Shaping a minibinder against a flavobacterial blue-light sensor

A phenylalanine stood out from one of the target's strands, an aromatic ring with an aspartate close by and a helix alongside. It belonged to an FAD-dependent sensor of blue light from Flavobacteriaceae, and our starting point was a 65-residue minibinder placed over it. Every structure and every effect on binding here was computed, and none was measured.

The target sequence: MFHTICYVSNASKNLVEKDINILFEQVTSFNNSKNIKGILLFSSGSGNIFQILEDNKETINDLFYNQIKLDPRHKNIFVDIEKEYPGSVFNEYSSKFNTIKNTEDLKKIISYLESNKFNSTHEKLKRLLDPYGIFNDIKIKNPQLSLRIFL

The starting binder: EEDEDKEFYLQYILFLLQNFAGATRNANIDVTEEDYKLILDELLDRFGFDGEDGEEVFEEFLKNR

In silico complex, binder last:
């Protein structure tokens, strides 16, 4: 059984690019050392942190409820998924935990999720990730806005 | 758990739009109400919702921005 938690949150407004890079390094290093699969996405344009975690229930619950929920680098956590599955969501995507930093990374994970459309979890994850690609397609009068919406 | 619930996805869209508004204010980017509506309409379209589905969402967004 694989336990999945997917959430989106508000990055704290005092985080600068350096702080986000430190966060990405810390999360990736920790999760990879424990063979936790998933992704971490930061959208500078929307101020959102989006994360998917997949492992056994004890590991994921300890990480989420005792560390992630208490982390002052974000607030207002919106839990999208908290469920157990008989199969791994990420078994054919990557052997490691990954960060999503640009449109190409996002397209890769979306394409992967689309290729497994029979899995309702893959379809839900695709729908939850899709907004982060939208903002480049919107014609907006403010050029600063267009540049900042992109990952 | 309620991954096919329309209300869940409308609340998710509202949450994203609110966070976007906070980020643009923090960056001193001037975003018009028309721009917010355009973004909301694109989000709604990607989820398969129409503009009527979004009227209450936009009213709630404007009330709390």
């Amino acid at each position: 059984m694989f336990h999945t938690i997917c959430y989106v949150s508000n990055a704290s407004k005092n985080l600068v690019e350096k702080d986000i890079n430190i966060l990405f390094e810390q999360v990736t290093s920790f999760n990879n050392s424990k063979n936790i699969k998933g992704i971490l996405l930061f959208s500078s344009g929307s101020g959102n942190i989006f994360q998917i975690l997949e492992d056994n229930k004890e590991t994921i619950n300890d990480l989420f409820y005792n560390q992630i929920k208490l982390d002052p680098r974000h607030k207002n956590i919106f839990v999208d998924i908290e469920k157990e599955y008989p199969g791994s969501v990420f078994n054919e995507y990557s052997s490691k935990f990954n960060t999503i930093k640009n449109t190409e990374d996002l397209k890769k994970i979306i394409s992967y999720l689309e290729s497994n459309k029979f899995n309702s979890t893959h379809e839900k994850l695709k729908r939850l990730l899709d907004p982060y690609g939208i903002f480049n397609d919107i014609k907006i009068k403010n050029p600063q806005l267009s540049l900042r919406i992109f990952l | 758990e309620e991954d096919e619930d329309k209300e869940f996805y409308l609340q998710y869209i509202l949450f994203l739009l609110q966070n976007f508004a906070g980020a643009t204010r923090n960056a001193n980017i001037d975003v018009t109400e028309e721009d917010y509506k355009l973004i909301l309409d694109e989000l709604l379209d990607r989820f398969g919702f129409d503009g009527e589905d979004g009227e209450e969402v936009f009213e709630e967004f404007l009330k709390n921005r």

The binder's first helix lay across that phenylalanine, F78, and ran toward the target's loop at S44 to S46. Its second helix met the target's helical stretch from R127 to I138. Each variant was built on the best design so far, which I will call the parent, and every swap refers to a binder position.

1. My guess from the prediction was that F47Q left binding unchanged. In the binder's second helix, F47 had rested against the target's R127 and P131. Glutamine gave up P131 but still lay along R127, hydrogen bonding to its side chain and backbone. Those polar contacts may have paid for the missing ring. The parent stayed.

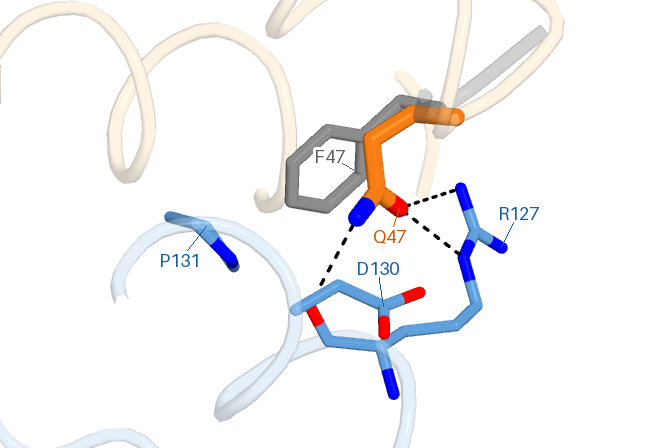
F47Q beside the target's R127, D130 and P131, with the old side chain gray, the new one orange and target residues blue. Here and below, any dashes link polar atoms that lie close in one sampled model; the discussion ignores those that don't recur across predictions.

2. Computationally, the binder carrying L38N bound comparably to the parent. L38, also in the second helix, had leaned on the target's I138, whereas asparagine found no lasting partner. That hydrophobic contact apparently mattered little, and the swap was not kept.

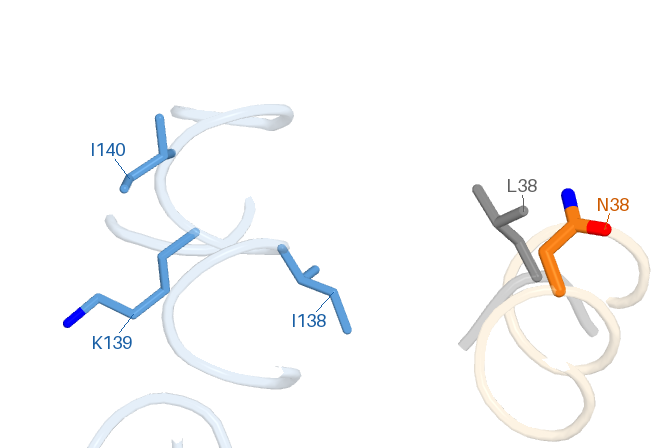
L38N near the target's I138, K139 and I140.

3. Binding was modelled for A23N, which helped. Late in the first helix, alanine had simply touched the target's S46. Asparagine kept that contact, reached G47 and hydrogen bonded to the backbone of S44 and G45. Glycine-rich loops leave their backbone accessible, which probably suited the amide. This variant became the parent.

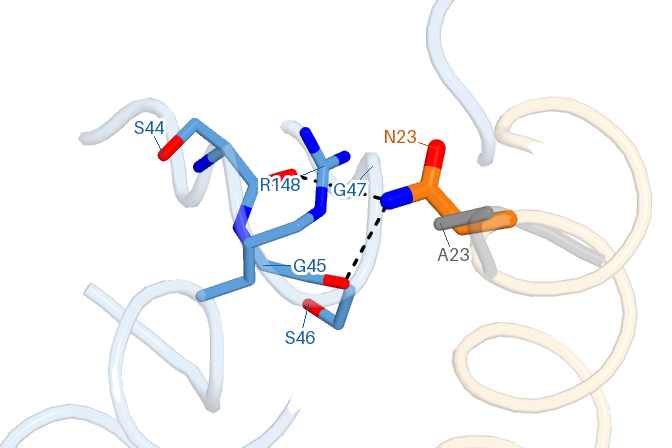
A23N with the target's S44, G45, S46 and G47.

4. The F8H/E42R variant's predicted affinity was higher than the parent's. In the first helix, histidine let go of the target's K124 and L128 but stayed against F78 and D80, now hydrogen bonding to the aspartate. In the second, E42 had sat near the target's D137, acid beside acid. Arginine replaced that repulsion with a salt bridge, although the binder's R46 lost its own bridge to D137. The binder's Y12 also gained a hydrogen bond to the target's Y132. Either swap could have supplied the benefit, and both were carried forward.

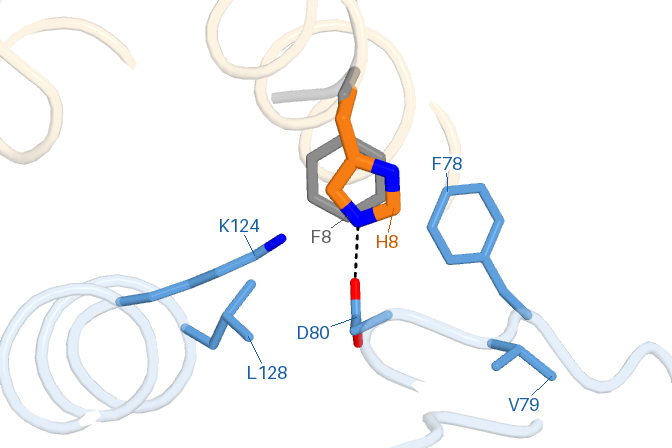
F8H with the target's F78, D80, K124 and L128.

5. Grafting I39V onto the parent loosened its modelled grip on the target. In the second helix, isoleucine had sat against the target's I138. Valine, one carbon shorter, only grazed I138 and F135, so reach seemed to count here. We kept isoleucine.

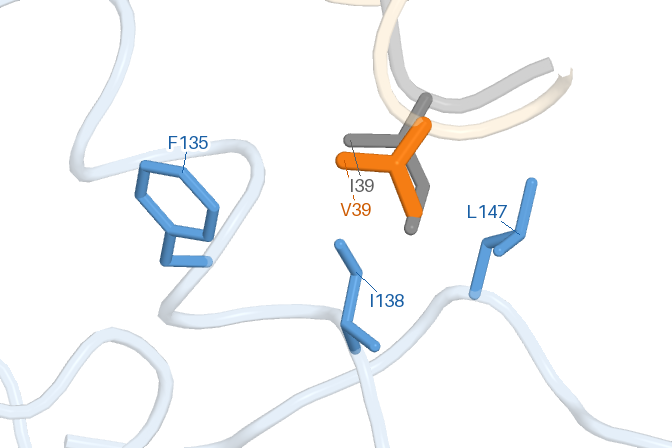
I39V facing the target's F135, I138 and L147.

6. In comparison to the parent, the binder carrying E33D showed no real change in predicted affinity. Neither acid at this second-helix position made a persistent contact with the target, so shortening it presumably had little to disturb. The parent stood.

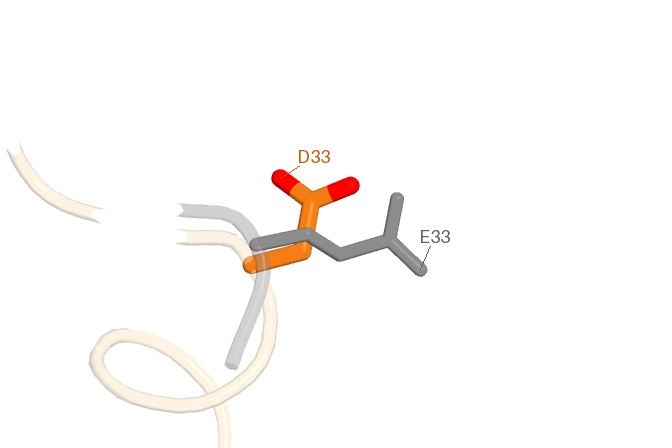
E33D, with no target residue close enough to be drawn.

7. My reading of the model was that Y12L weakened binding. From the middle of the first helix, Y12 had touched the target's V8, F78, D80 and L128, and hydrogen bonded to Y132 and the L128 backbone. Leaucine's shorter, nonpolar side chain retained only the contacts with F78 and D80. The tyrosine had apparently tied the target's strands to its helix in a way that leucine could not, and it stayed.

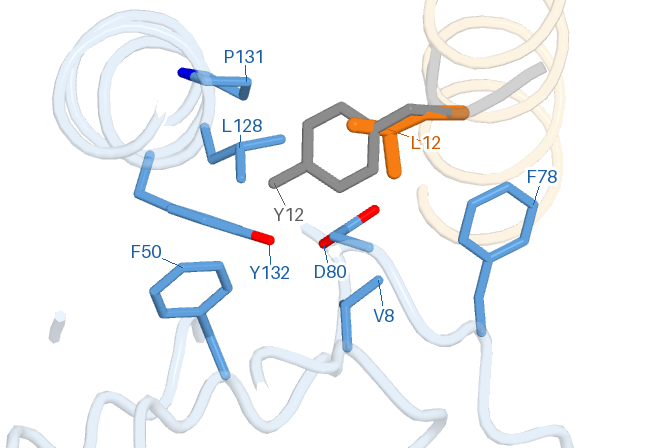
Y12L among the target's V8, F78, D80, L128 and Y132.

8. Computationally, the binder carrying F47D bound less well than the parent. Aspartate formed a salt bridge with the target's R127, but it no longer lay against that residue or P131. Glutamine had managed without P131, so I inferred that covering R127 mattered more than matching its charge. The swap was dropped.

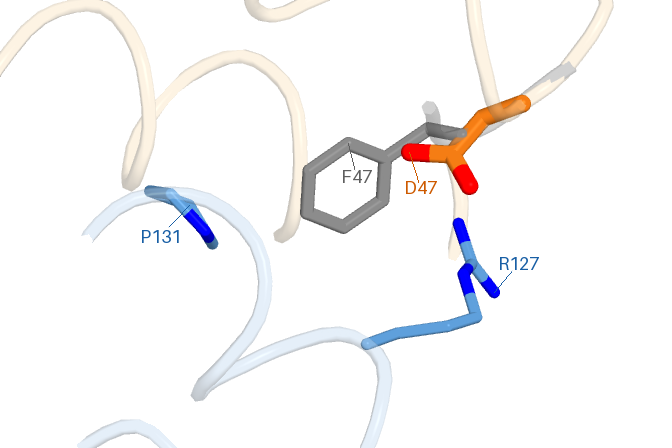
F47D beside the target's R127 and P131.

9. Binding was modelled for Y12K/L16D, which hurt it severely. The variant could not be placed reliably on the target, leaving no new contacts to interpret. In the parent, L16 had sat one helical turn from Y12, against the target's P131, Y132 and F135. Burying charges on this largely nonpolar surface would probably be costly, though I could not divide the blame between the swaps. Neither was kept.

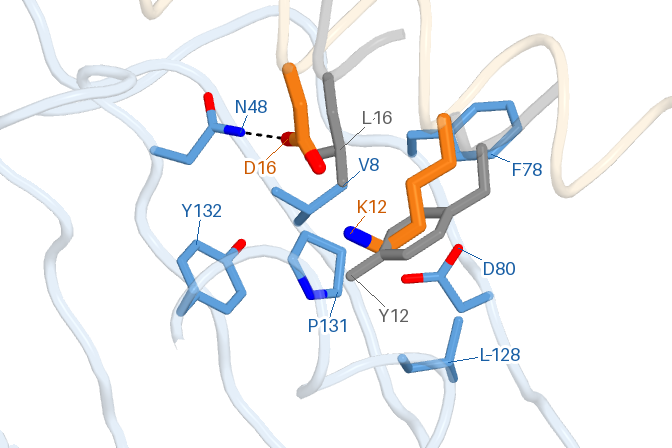
Y12K/L16D with the target's V8, F78, D80, L128, P131 and Y132.

10. The Y12D/N23F variant's predicted affinity was far lower than the parent's. Again, no trustworthy bound arrangement emerged. Aspartate removed the ring at position 12 and may have put a negative charge near the target's D80. Phenylalanine lacked the amide with which N23 had held the target's loop backbone. Either or both could have been responsible, and the parent stayed.

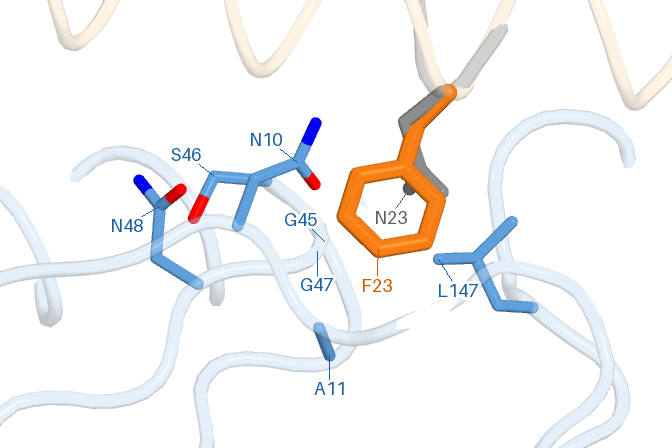
N23F laid onto the earlier design's pose, near the target's G45, S46, G47 and N48.

11. Grafting Y12H/R42S onto the parent greatly loosened its computed grip. Histidine still touched the target's V8, D80 and L128 and hydrogen bonded to D80, but it lost F78 and the tyrosine's bonds to L128 and Y132. Serine stayed against I134 while giving up the salt bridge to D137, which the binder's R46 took over. The result fitted a need for tyrosine at position 12, but the serine may have contributed. Both swaps were discarded.

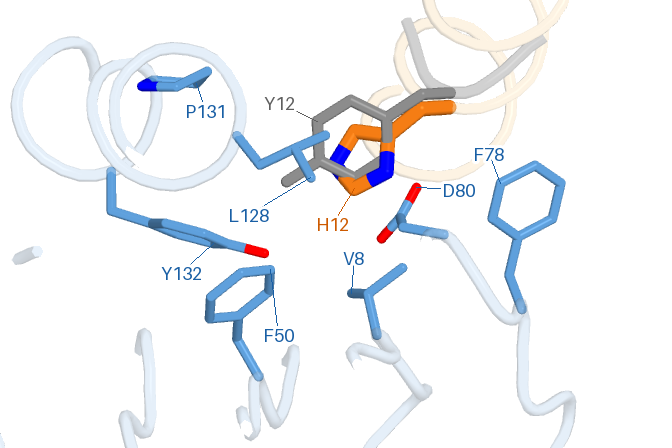
Y12H among the target's V8, F78, D80, L128 and Y132.

12. In comparison to the parent, the binder carrying F47V showed a loss of predicted affinity. Valine touched the target's R127 but missed P131, and it had none of glutamine's side-chain hydrogen bonding to compensate. Taken with aspartate, this suggested that short side chains served position 47 poorly, whether charged or nonpolar. F47 remained.

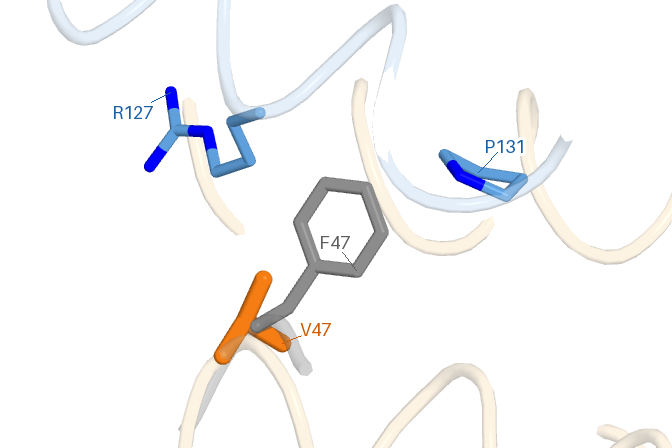
F47V beside the target's R127 and P131.

13. My guess from the calculation was that F15A weakened binding. From the first helix, the ring had spread across the target's V8, S9, N76 and F78. Alanine reached only F78, probably leaving too much of this strand surface uncovered. We kept phenylalanine.

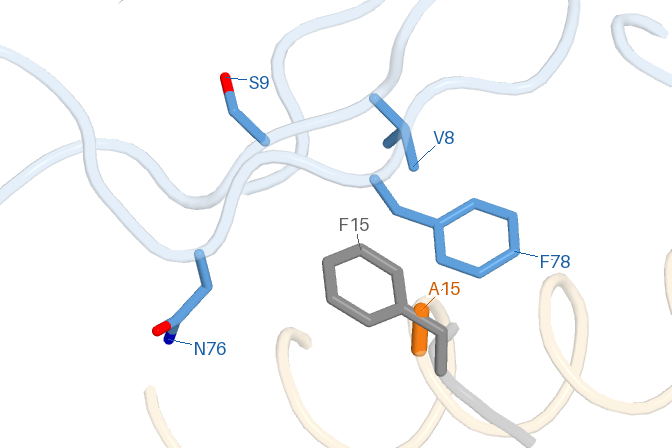
F15A over the target's V8, S9, N76 and F78.

14. Computationally, the binder carrying N19S bound better than the parent. One turn beyond F15, asparagine had pressed against the target's N10 and N48 while hydrogen bonding only to N48. Serine hydrogen bonded to both. A small hydroxyl perhaps fitted between those amides more easily than another amide did. This variant became the parent.

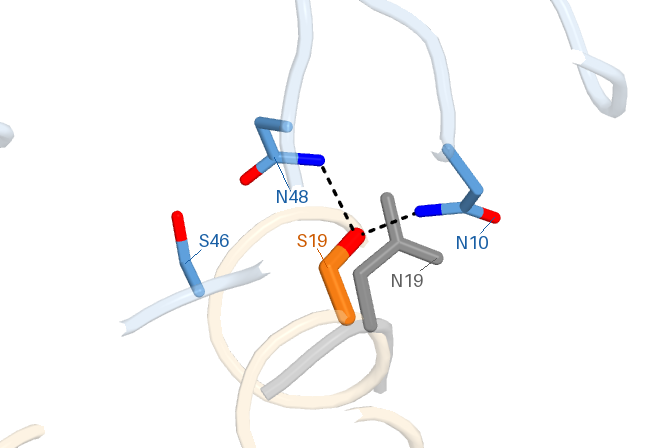
N19S with the target's N10, S46 and N48.

15. Binding was modelled for F20I, which neither helped nor hurt. In the first helix, F20 had touched the target's G45, S46 and F135. Isoleucine lost G45 but held the others, while the binder's E34 gained a salt bridge to the target's K141. The ring seemed dispensable, although gains elsewhere may have masked a cost. The parent was unchanged.

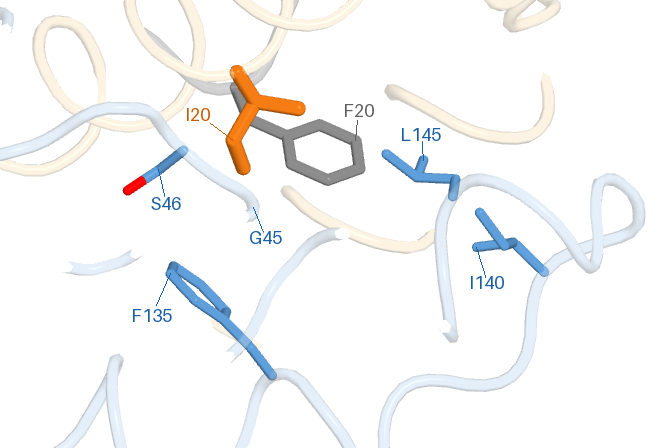
F20I near the target's G45, S46 and F135.

16. The F20L variant's predicted affinity was about the same as the parent's. Leucine kept the target's S46 and exchanged G45 and F135 for L147. As with isoleucine, a different hydrophobic shape apparently found enough to lean on. F20 stayed.

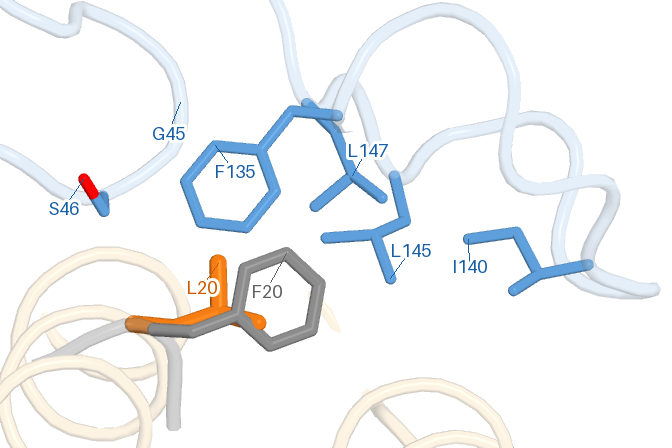
F20L near the target's G45, S46, F135 and L147.

The best design overall was therefore the one from variant 14, carrying F8H/N19S/A23N/E42R. It was predicted to bind far better than the starting binder, and its interface was modelled with confidence.

The final binder: EEDEDKEHYLQYILFLLQSFAGNTRNANIDVTEEDYKLILDRLLDRFGFDGEDGEEVFEEFLKNR

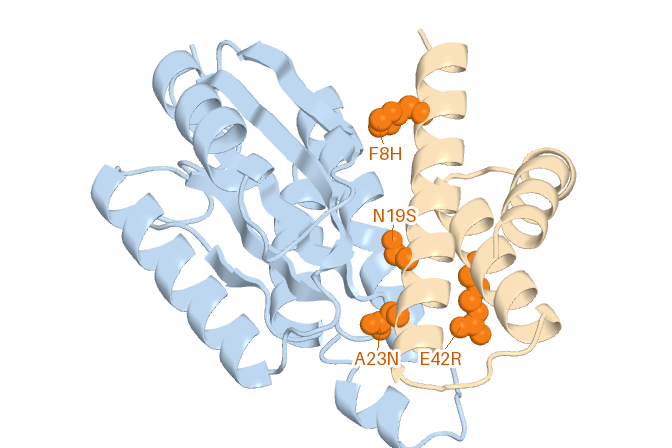
The whole final complex, with the target pale blue, the binder pale orange and the side chains that differ from the start shown as orange spheres.

So what did this target want? The predictions favored an aromatic core on the binder's first helix, with Y12 linking the target's F78 and D80 to L128 and Y132, and F15 covering the adjacent strand surface. Every variant lacking Y12 fared worse, although only leucine was tried alone. Farther along, they favored compact hydrogen-bonding side chains: serine at 19 for the target's N10 and N48, and asparagine at 23 for the backbone of S44 and G45. Position 20 accepted each of the large hydrophobic residues tried.

On the second helix, the predictions favored isoleucine at 39, long enough to reach the target's I138, and phenylalanine or glutamine at 47 to lie along R127. Histidine at 8 and arginine at 42, near the target's D80 and D137, were favored as a pair. The arginine's salt bridge was absent from the final model, so I would not rest the explanation on it. Positions 33 and 38 tolerated the swaps tried. The things to avoid, by these predictions, were short side chains at 15, 39 and 47, the loss of tyrosine at 12, and probably charges in the core around 12 and 16.